# Editing an antibody Fv against AlpA

The target is the DNA-binding transcriptional regulator AlpA from Comamonadaceae, possibly a single domain of it: MKRKEEAQIKEDQPMPSPTMPRLLTLEQVLELTTISRSTWYRGVKARVYPQAVKISARRRAWREDQIARLVA

The starting binder is an antibody Fv: VH: EVQLVESGGALVQPGRSLRLSCAASGFPFYFYVMHWVRQAPGKGLEWVSGIDKSGTPLGYADSVKGRFTISRDNAKNSLYLQVNSLRAEDTALYYCVKGKPIRIGPDQIGDVFSYWGQGTLVTVSS VL: DIVMTQFPLSLPVTPGEPASISCRSSQSLLNSDGYNLLDWYLQKPGQSPQLLIYLASNRFSGVPDRFSGSGSGTDFTLKISRVEAEDVGVYYCMQFVGGRTFGQGTRLEIK

Predicted complex (target, then binder):
């Protein structure tokens, strides 16, 4: 019992950088889902598929964990 | 960007064992079906085995059943092939292969061999 | 237990001429949803194999449009409209209805 608590407590680390979930590019999403680009975006607009995370003004990505549930 | 690097091939005597490894990078490994394909010198291609995302083998070629075991470690982005009781006819270049998902029906996903590594050579000789 | 047979086994071609490679399976490769579970691969000298055609007729990304695949059921054909020197190698068909089985290969050579 005490060993597990000590391992958890002793995981003191410098302040971590904010951790983003792993992200997938559109091309990776289309490959994994086997869905066409146009169908994917229609589903995103209709809220059938997960919403994108904006990485910049012109770049979007999708959370790996959300895609994993979709293709499970 | 996608890389598959095989290792563990060696020159060994019949009856010995080897563990072949494939280090994957440049893609989200855990999502992909993976395969081993081999090619004897001067011969054609032979599918050896495949493994799904969850680590369940898809089957084995009859020539290797009971002797070879496919496995994966998704945390290490690695594919493995344990090759036991090696015979002269197992002499081959062993390729690590990434399976790209393709739709083959409304509820059916298959895969195609979209990326192949360079291979690792197993030579079984007395 | 699906046998894949390729014809011819050796195919010498003059550059600029067409080439045709046949692949026959011992069983239909058509699944219940109308897909032919048959792919074509090319292995150039000294290289790993590369995917050319999947599901009998779909060109893989980056494959020149001089390559085309056709056929259904048990009989399939890979055509090269005008052979180039870089097309030299061994062409394999592969079924994936049950397990995976390659044909014995067709060696394309420039004569």
């Amino acid at each position: 019992m005490k060993r597990k608590e000590e391992a958890q407590i002793k995981e003191d680390q410098p302040m971590p950088s904010p951790t983003m979930p792993r992200l997938l590019t559109l091309e990776q999403v289309l490959e994994l889902t086997t869905i066409s680009r146009s169908t994917w975006y229609r589903g995103v607009k209709a809220r059938v598929y997960p919403q994108a995370v904006k990485i910049s003004a012109r770049r979007r990505a999708w959370r790996e964990d959300q895609i994993a549930r979709l293709v499970a | 960007e996608v890389q598959l690097v095989e290792s563990g091939g060696a020159l060994v005597q019949p009856g010995r064992s080897l563990r072949l490894s494939c280090a994957a990078s440049g893609f989200p490994f855990y999502f992909y079906v993976m395969h081993w394909v081999r090619q004897a010198p001067g011969k054609g291609l032979e599918w050896v085995s495949g493994i799904d995302k969850s680590g369940t083998p898809l089957g084995y070629a009859d020539s290797v059943k009971g002797r070879f075991t496919i496995s994966r470690d998704n945390a290490k982005n690695s594919l493995y092939l344990q090759v036991n009781s090696l015979r002269a006819e197992d002499t081959a270049l062993y390729y690590c292969v990434k399976g790209k998902p393709i739709r083959i029906g409304p509820d059916q996903i298959g895969d195609v061999f979209s990326y192949w590594g360079q291979g690792t050579l197993v030579t079984v000789s007395s | 237990d699906i046998v894949m047979t390729q014809f011819p086994l050796s195919l010498p071609v003059t550059p600029g001429e067409p080439a045709s490679i046949s692949c026959r399976s011992s069983q239909s490769l058509l699944n219940s949803d109308g897909y032919n579970l048959l792919d074509w691969y090319l292995q150039k000298p000294g290289q790993s194999p590369q995917l050319l055609i999947y599901l009998a007729s779909n060109r893989f990304s980056g494959v020149p449009d001089r390559f085309s695949g056709s056929g259904s059921g048990t009989d399939f054909t890979l055509k090269i409209s005008r052979v180039e020197a870089e097309d030299v190698g061994v062409y394999y068909c592969m079924q994936f209805v049950g397990g995976r089985t390659f044909g014995q290969g067709t060696r394309l050579e420039i004569k």

The site is mostly helical, taking in target Q28, E31, L32, T33, E64, D65, A68 and V71, with L24, T34 and A72 in loops. HC and LC mark the binder's heavy and light chains, each numbered sequentially rather than by an antibody scheme. All structures and outcomes here are computed predictions, not measurements, and real binding may differ.

Each mutant is made from the working design, the best so far, and compared with it. At first this is the starting Fv.

## The heavy-chain loops around target E31 and L32

What does HC Y32D + K98R do? HC Y32, in CDR-H1, hydrogen-bonds to target E31 and rests against E31 and L32, while HC K98, in CDR-H3, forms a salt bridge with the same glutamate. Predicted affinity decreases sharply, and the mutant has no reliable placement on the target. An aspartate may repel target E31 and cover L32 poorly, but its effect cannot be separated from the arginine's.

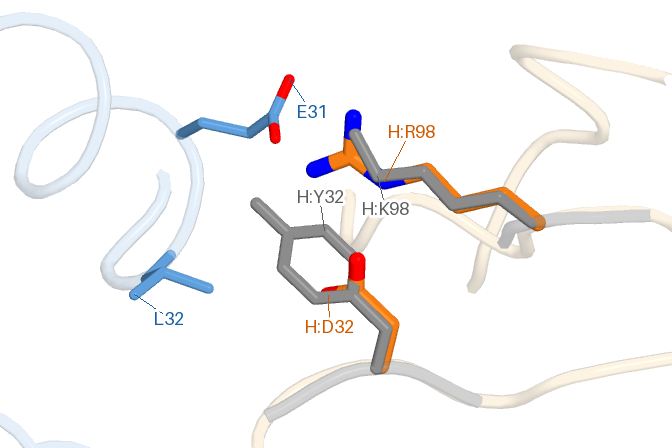
HC Y32D + K98R overlaid on the working design's pose near target E31 and L32, with old side chains gray, new ones orange and target residues blue. The close-ups each come from a single predicted structure, whose polar contacts are dashed; only those that persist from model to model count as bonds in the text.

How does HC P101N fare? This CDR-H3 proline only grazes target E31, L32 and T34. Replacing it brings a large decrease in predicted affinity and leaves the binding mode uncertain. Such light contacts hardly explain the loss. Proline restricts the backbone, so it may help hold the loop in shape.

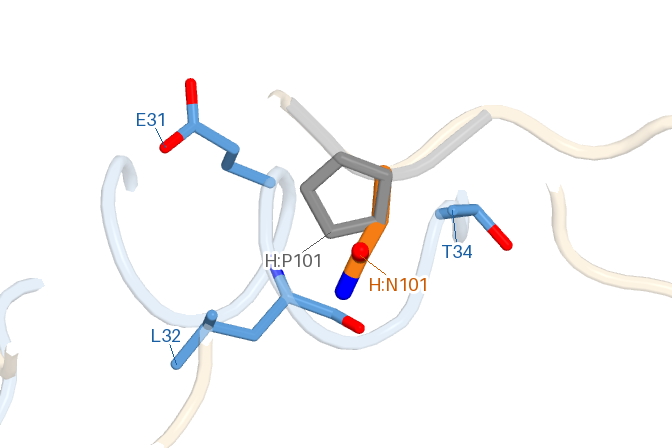
HC P101N overlaid on the working design's pose, beside target E31, L32 and T34.

What follows from HC P28N + Y32F? HC P28, in CDR-H1, lies against target L24, and HC Y32 supplies its hydrogen bond to target E31. Predicted affinity decreases steeply, with no dependable complex to inspect. The pair removes the tyrosine hydroxyl and puts a flexible, polar residue beside a target leucine; either change could contribute.

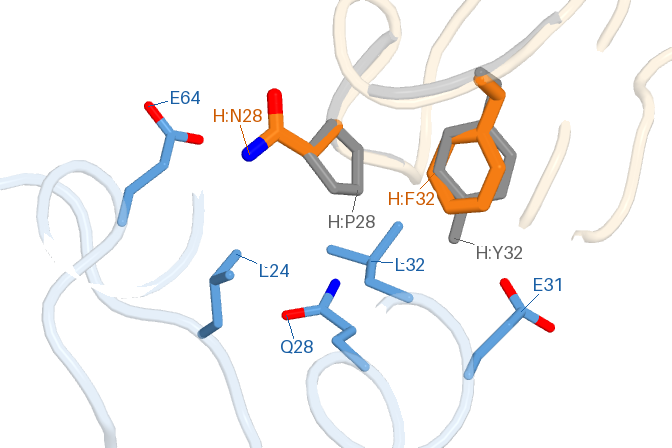
HC P28N + Y32F superimposed on the working design's pose, with target L24, Q28, E31, L32 and E64.

And HC Y32I + K53E? The tyrosine covers target E31 and L32, while HC K53, in CDR-H2, hydrogen-bonds to the backbone of target V71. The decrease in predicted affinity is large, and no clear pose emerges. A charged glutamate cannot donate a hydrogen bond to a backbone carbonyl as lysine can. That is a plausible cost, though the isoleucine may also matter.

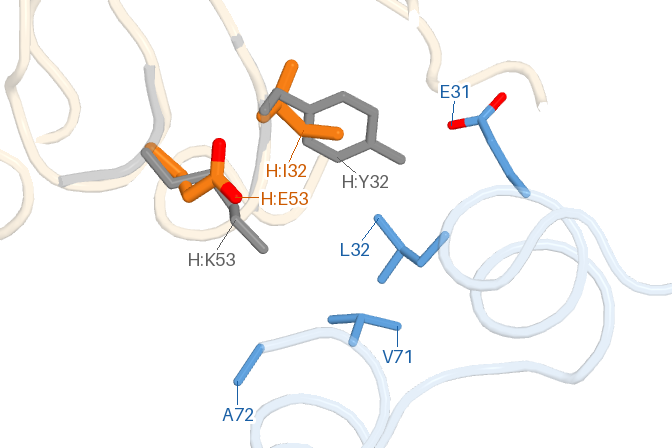
HC Y32I + K53E placed on the working design's pose, near target E31, L32, V71 and A72.

## The nonpolar patch and target T34

What happens with HC F31V? HC F31, in CDR-H1, spreads over a largely nonpolar patch formed by target L24, L32, E64, I67, A68 and V71. This edit alone greatly decreases predicted affinity, and the Fv is no longer placed with confidence. Valine is hydrophobic but short and branched close to the backbone, so it probably lacks the reach or shape for this surface.

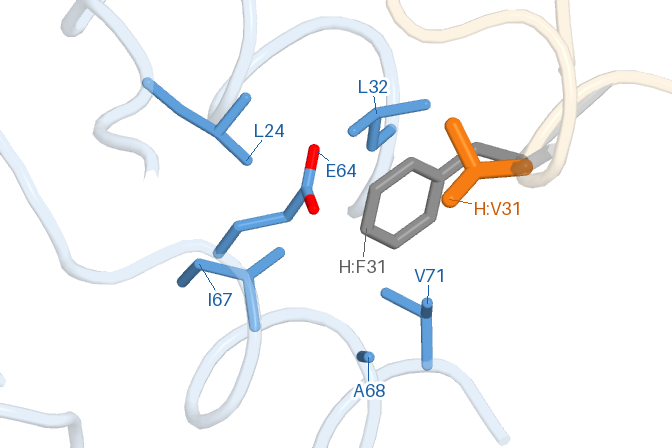
HC F31V overlaid on the working design's pose, among target L24, L32, E64, I67, A68 and V71.

What comes of HC F31R + R103N? The phenylalanine occupies that patch, and HC R103, in CDR-H3, hydrogen-bonds to target T34. Predicted affinity decreases heavily, leaving no trustworthy new contacts. Burying an arginine among nonpolar side chains is likely costly, and asparagine may be too short to reach target T34.

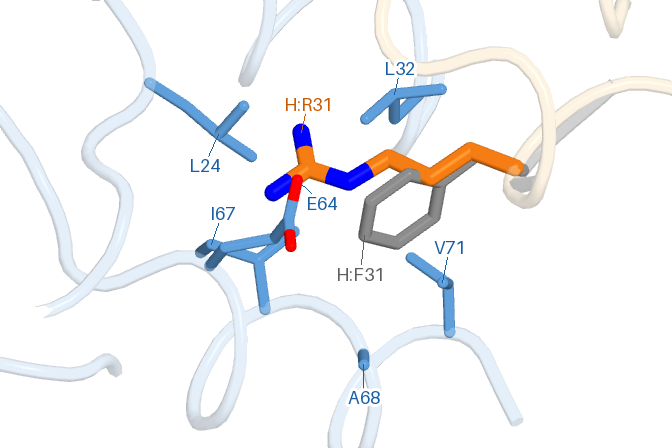
HC F31R set on the working design's pose, with target residues including L24, L32, A68 and V71.

Does HC I102V change anything? The CDR-H3 isoleucine makes only glancing contact with target T34. Predicted affinity is essentially unchanged, and the edit is not kept. Valine brushes the threonine in the same way, suggesting that the extra carbon of isoleucine contributes little.

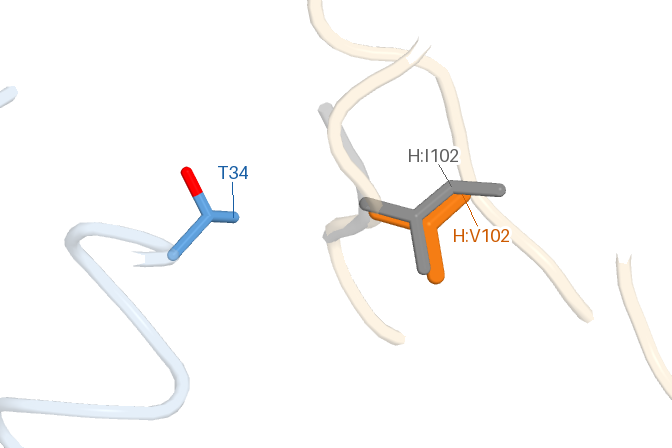
HC I102V beside target T34.

How about HC F31R + R103L? The original residues again supply the packing around target L32 and A68 and the hydrogen bond to target T34. A large decrease in predicted affinity follows, without a settled pose. A leucine side chain cannot make that hydrogen bond. Both mutants carrying HC R31 fare badly, but both also lose HC R103, so the blame remains unassigned.

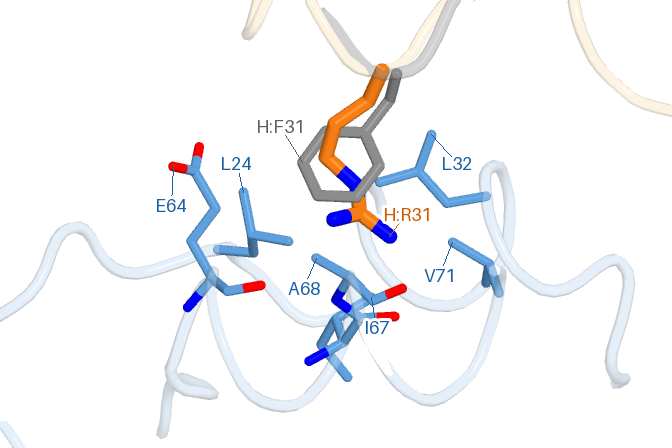
HC F31R overlaid on the working design's pose, facing target L24, L32, E64, I67, A68 and V71.

What is the effect of HC F31L + Y32R? These neighboring aromatic residues both touch target L32, with the first extending over the patch and the second bonding to target E31. Predicted affinity decreases markedly, and the complex is poorly defined. Arginine might seem a natural partner for the glutamate, but it could sit badly against target L32. This pair alone cannot show which edit is responsible.

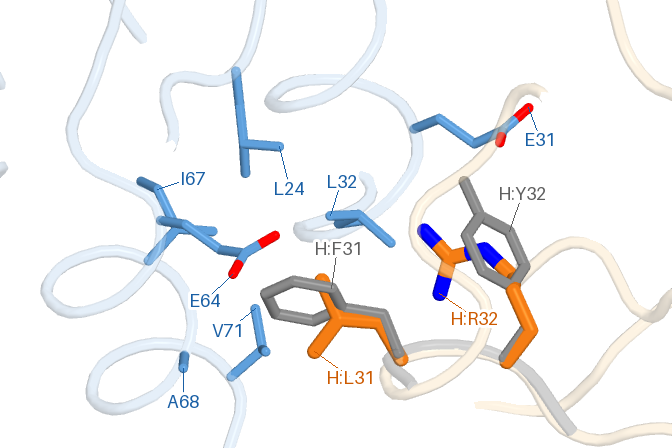
HC F31L + Y32R superimposed on the working design's pose, with target residues including E31, L32, A68 and V71.

## The glutamates, target E31 and E64

Where does HC Y30R + K100R lead? HC Y30, in CDR-H1, scarcely reaches target A68, and HC K100, in CDR-H3, leans on target E31. Predicted affinity increases, and this mutant becomes the working design.

HC R30 lies against target E64 and forms a salt bridge with it, while HC R100 keeps the packing on target E31 and adds a salt bridge there. Arginine's long reach and broad charged group suit carboxylates. Together the new bridges probably outweigh two apparent costs: HC R30 comes near the positive target R22, and HC F31 loses its packing on target L24 and I67.

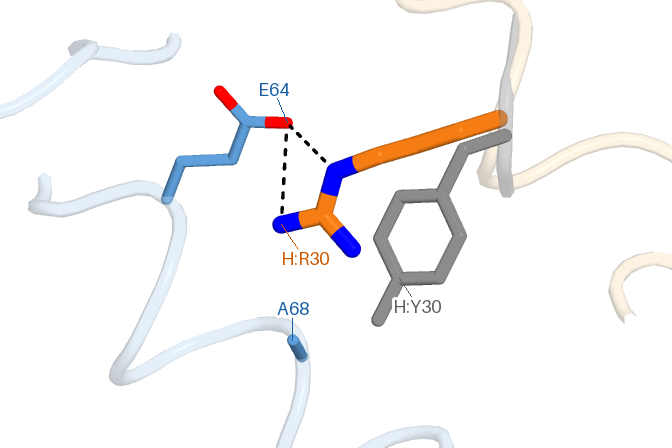
HC Y30R with target E64 and A68.

What about HC S114D + LC G98N? Neither original residue, in CDR-H3 and CDR-L3 respectively, touches the target consistently. The result is an increase in predicted affinity, so both edits join the working design.

LC N98 still makes no lasting contact, and HC D114 sits near target E31, whose charge should repel it. HC F31 does regain its packing on target L24. The edited residues' own contacts do not explain the gain, which may come indirectly through loop shape.

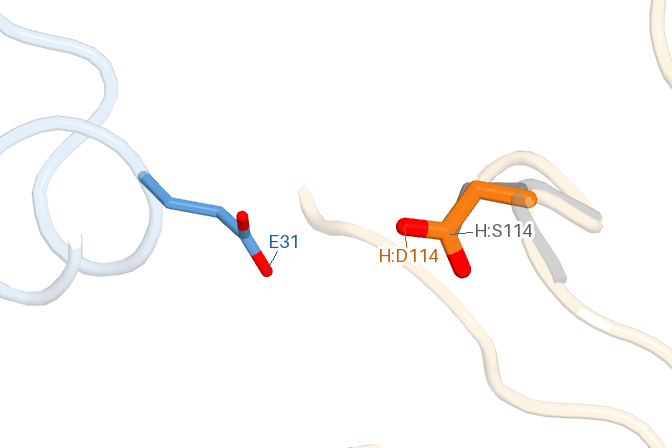
HC S114D near target E31.

## CDR-H1 against target L24, L32 and A68

How does the working design respond to HC Y32L + I102V? The tyrosine still hydrogen-bonds to target E31 and lies against E31 and L32, and the isoleucine skims target T34. Predicted affinity holds about level, and neither edit is carried forward.

HC L32 keeps only the contact with target L32, and HC V102 still skims T34. Elsewhere, HC P28 gains packing on target L32 and HC P101 on target E31, while HC F31 loses target L24. The tyrosine's hydrogen bond thus seems dispensable in this background, perhaps because leucine preserves nonpolar contact and its neighbors compensate.

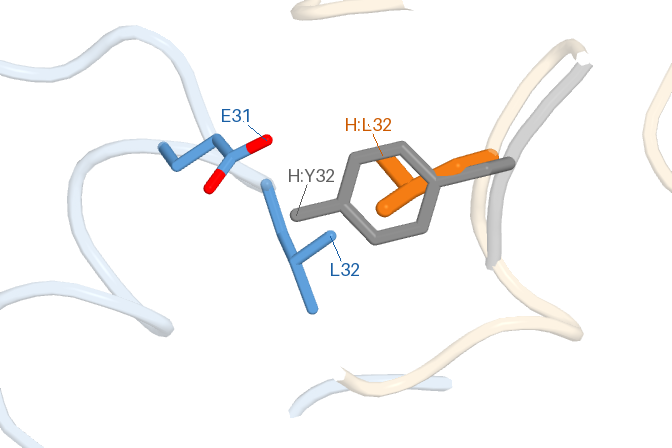
HC Y32L beside target E31 and L32.

What does HC P28V + Y32F bring? The proline rests on target L24, and the tyrosine engages target E31 and L32. Here predicted affinity decreases sharply.

HC V28 only brushes target L24, Q28 and E64, and HC F32 keeps the ring's packing without the hydrogen bond. HC F31 also loses target V71, and HC R30 comes close to target R22. Since the previous mutant tolerates losing that hydrogen bond, suspicion falls on removing the proline, though no mutant tests this alone.

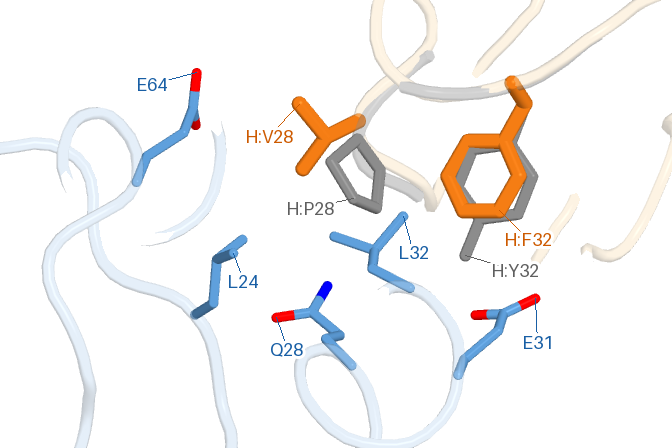
HC P28V + Y32F among target L24, Q28, E31, L32 and E64.

What does HC F31L do by itself? In the working design, the phenylalanine contacts target L24, L32, E64, A68 and V71. Predicted affinity increases, and the edit is kept.

HC L31 packs against just target L32 and A68, so a broader footprint is not necessarily a better one. Leucine reaches farther than valine and is less bulky than phenylalanine, which may give it a more comfortable fit, although valine was tried before the other edits were adopted. The result also points toward HC Y32R as the trouble in HC F31L + Y32R, with the same caution about background.

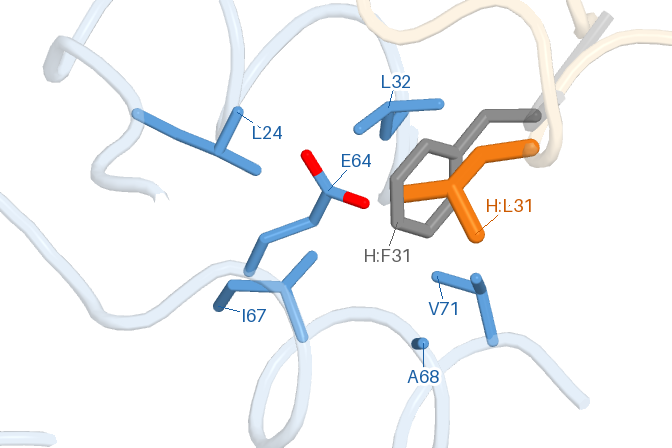
HC F31L with target L24, L32, E64, I67, A68 and V71.

## Contacts across the heavy-chain loops

How does HC K53V + I102N turn out? The lysine bonds to the backbone of target V71, and the isoleucine lightly touches target T34. Predicted affinity decreases by a wide margin, and no convincing pose remains. Valine's side chain cannot replace the lysine's hydrogen bond. Its loss would fit both mutants that alter HC K53, though each carries a second edit.

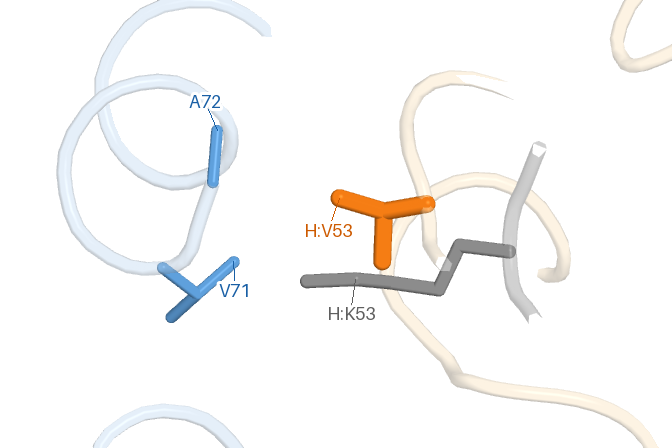
HC K53V overlaid on the working design's pose, near target V71 and A72.

What results from HC R30H + P101L? HC R30 makes the salt bridge to target E64, and HC P101 now sits against target L32. There is a large decrease in predicted affinity, and the Fv's placement becomes uncertain. Histidine, shorter and mostly neutral, probably gives up the bridge. Losing the proline may also disturb CDR-H3, as suspected for HC P101N.

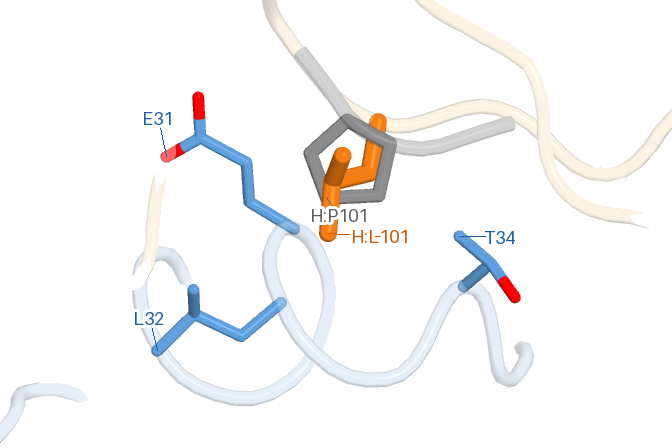
HC P101L placed on the working design's pose, beside target E31, L32 and T34.

What happens with HC Y32V + D114S? The tyrosine bonds to target E31 and covers E31 and L32, while the aspartate, here returned to serine, lies near the like charge of E31. Predicted affinity decreases greatly.

The pose shifts, HC V32 only just reaches target L32, and HC S114 has no persistent contact. Relieving the apparent repulsion does not rescue the pair. Valine may be too short to pack as tyrosine or leucine does, and the reversion may undo part of an earlier gain.

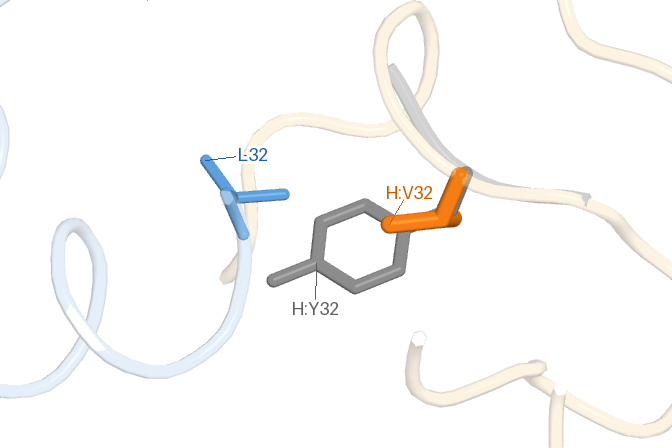
HC Y32V near target L32, with the earlier binder overlaid on the mutant's pose.

## The interface as a whole

The best design overall carries HC Y30R + F31L + K100R + S114D + LC G98N. Its predicted affinity is far above that of the starting Fv, and its interface is modelled with confidence.

Its sequence is: VH: EVQLVESGGALVQPGRSLRLSCAASGFPFRLYVMHWVRQAPGKGLEWVSGIDKSGTPLGYADSVKGRFTISRDNAKNSLYLQVNSLRAEDTALYYCVKGRPIRIGPDQIGDVFDYWGQGTLVTVSS VL: DIVMTQFPLSLPVTPGEPASISCRSSQSLLNSDGYNLLDWYLQKPGQSPQLLIYLASNRFSGVPDRFSGSGSGTDFTLKISRVEAEDVGVYYCMQFVNGRTFGQGTRLEIK

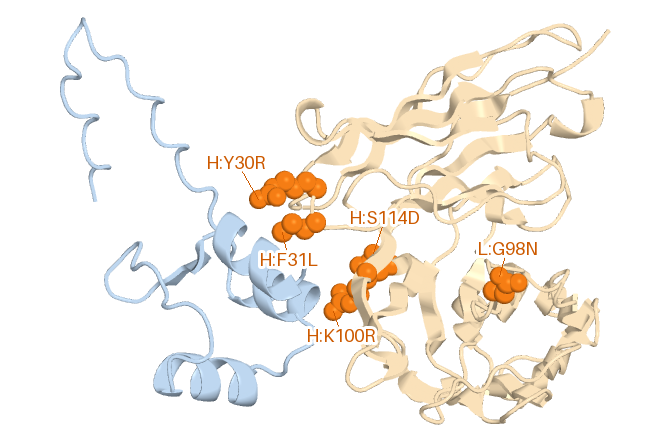
The whole final complex, with the target pale blue, the binder pale orange and the side chains that differ from the start as orange spheres.

What does this target want from a binder? The predictions favor a nonpolar center flanked by positive charges. At the center, leucine at HC 31 meets target L32 and A68. HC 32 appears to need enough hydrophobic bulk to reach target L32: tyrosine does so while bonding to E31, and leucine is tolerated in the one mutant that has it.

Around that center, the favored design pairs HC R30 with target E64, and HC K98 and R100 with target E31. It retains hydrogen-bond donors at HC K53, for the backbone of target V71, and HC R103, for target T34. It also keeps the prolines at HC 28 and 101, which pack on the target and may shape their loops. Much of this rests on paired edits, and HC D114 and LC N98 are supported only together.

The predictions argue most directly against valine at HC 31 and asparagine at HC 101. Less directly, they discourage charged or beta-branched residues at HC 32, arginine at HC 31, and replacing HC P28, K53 or R103.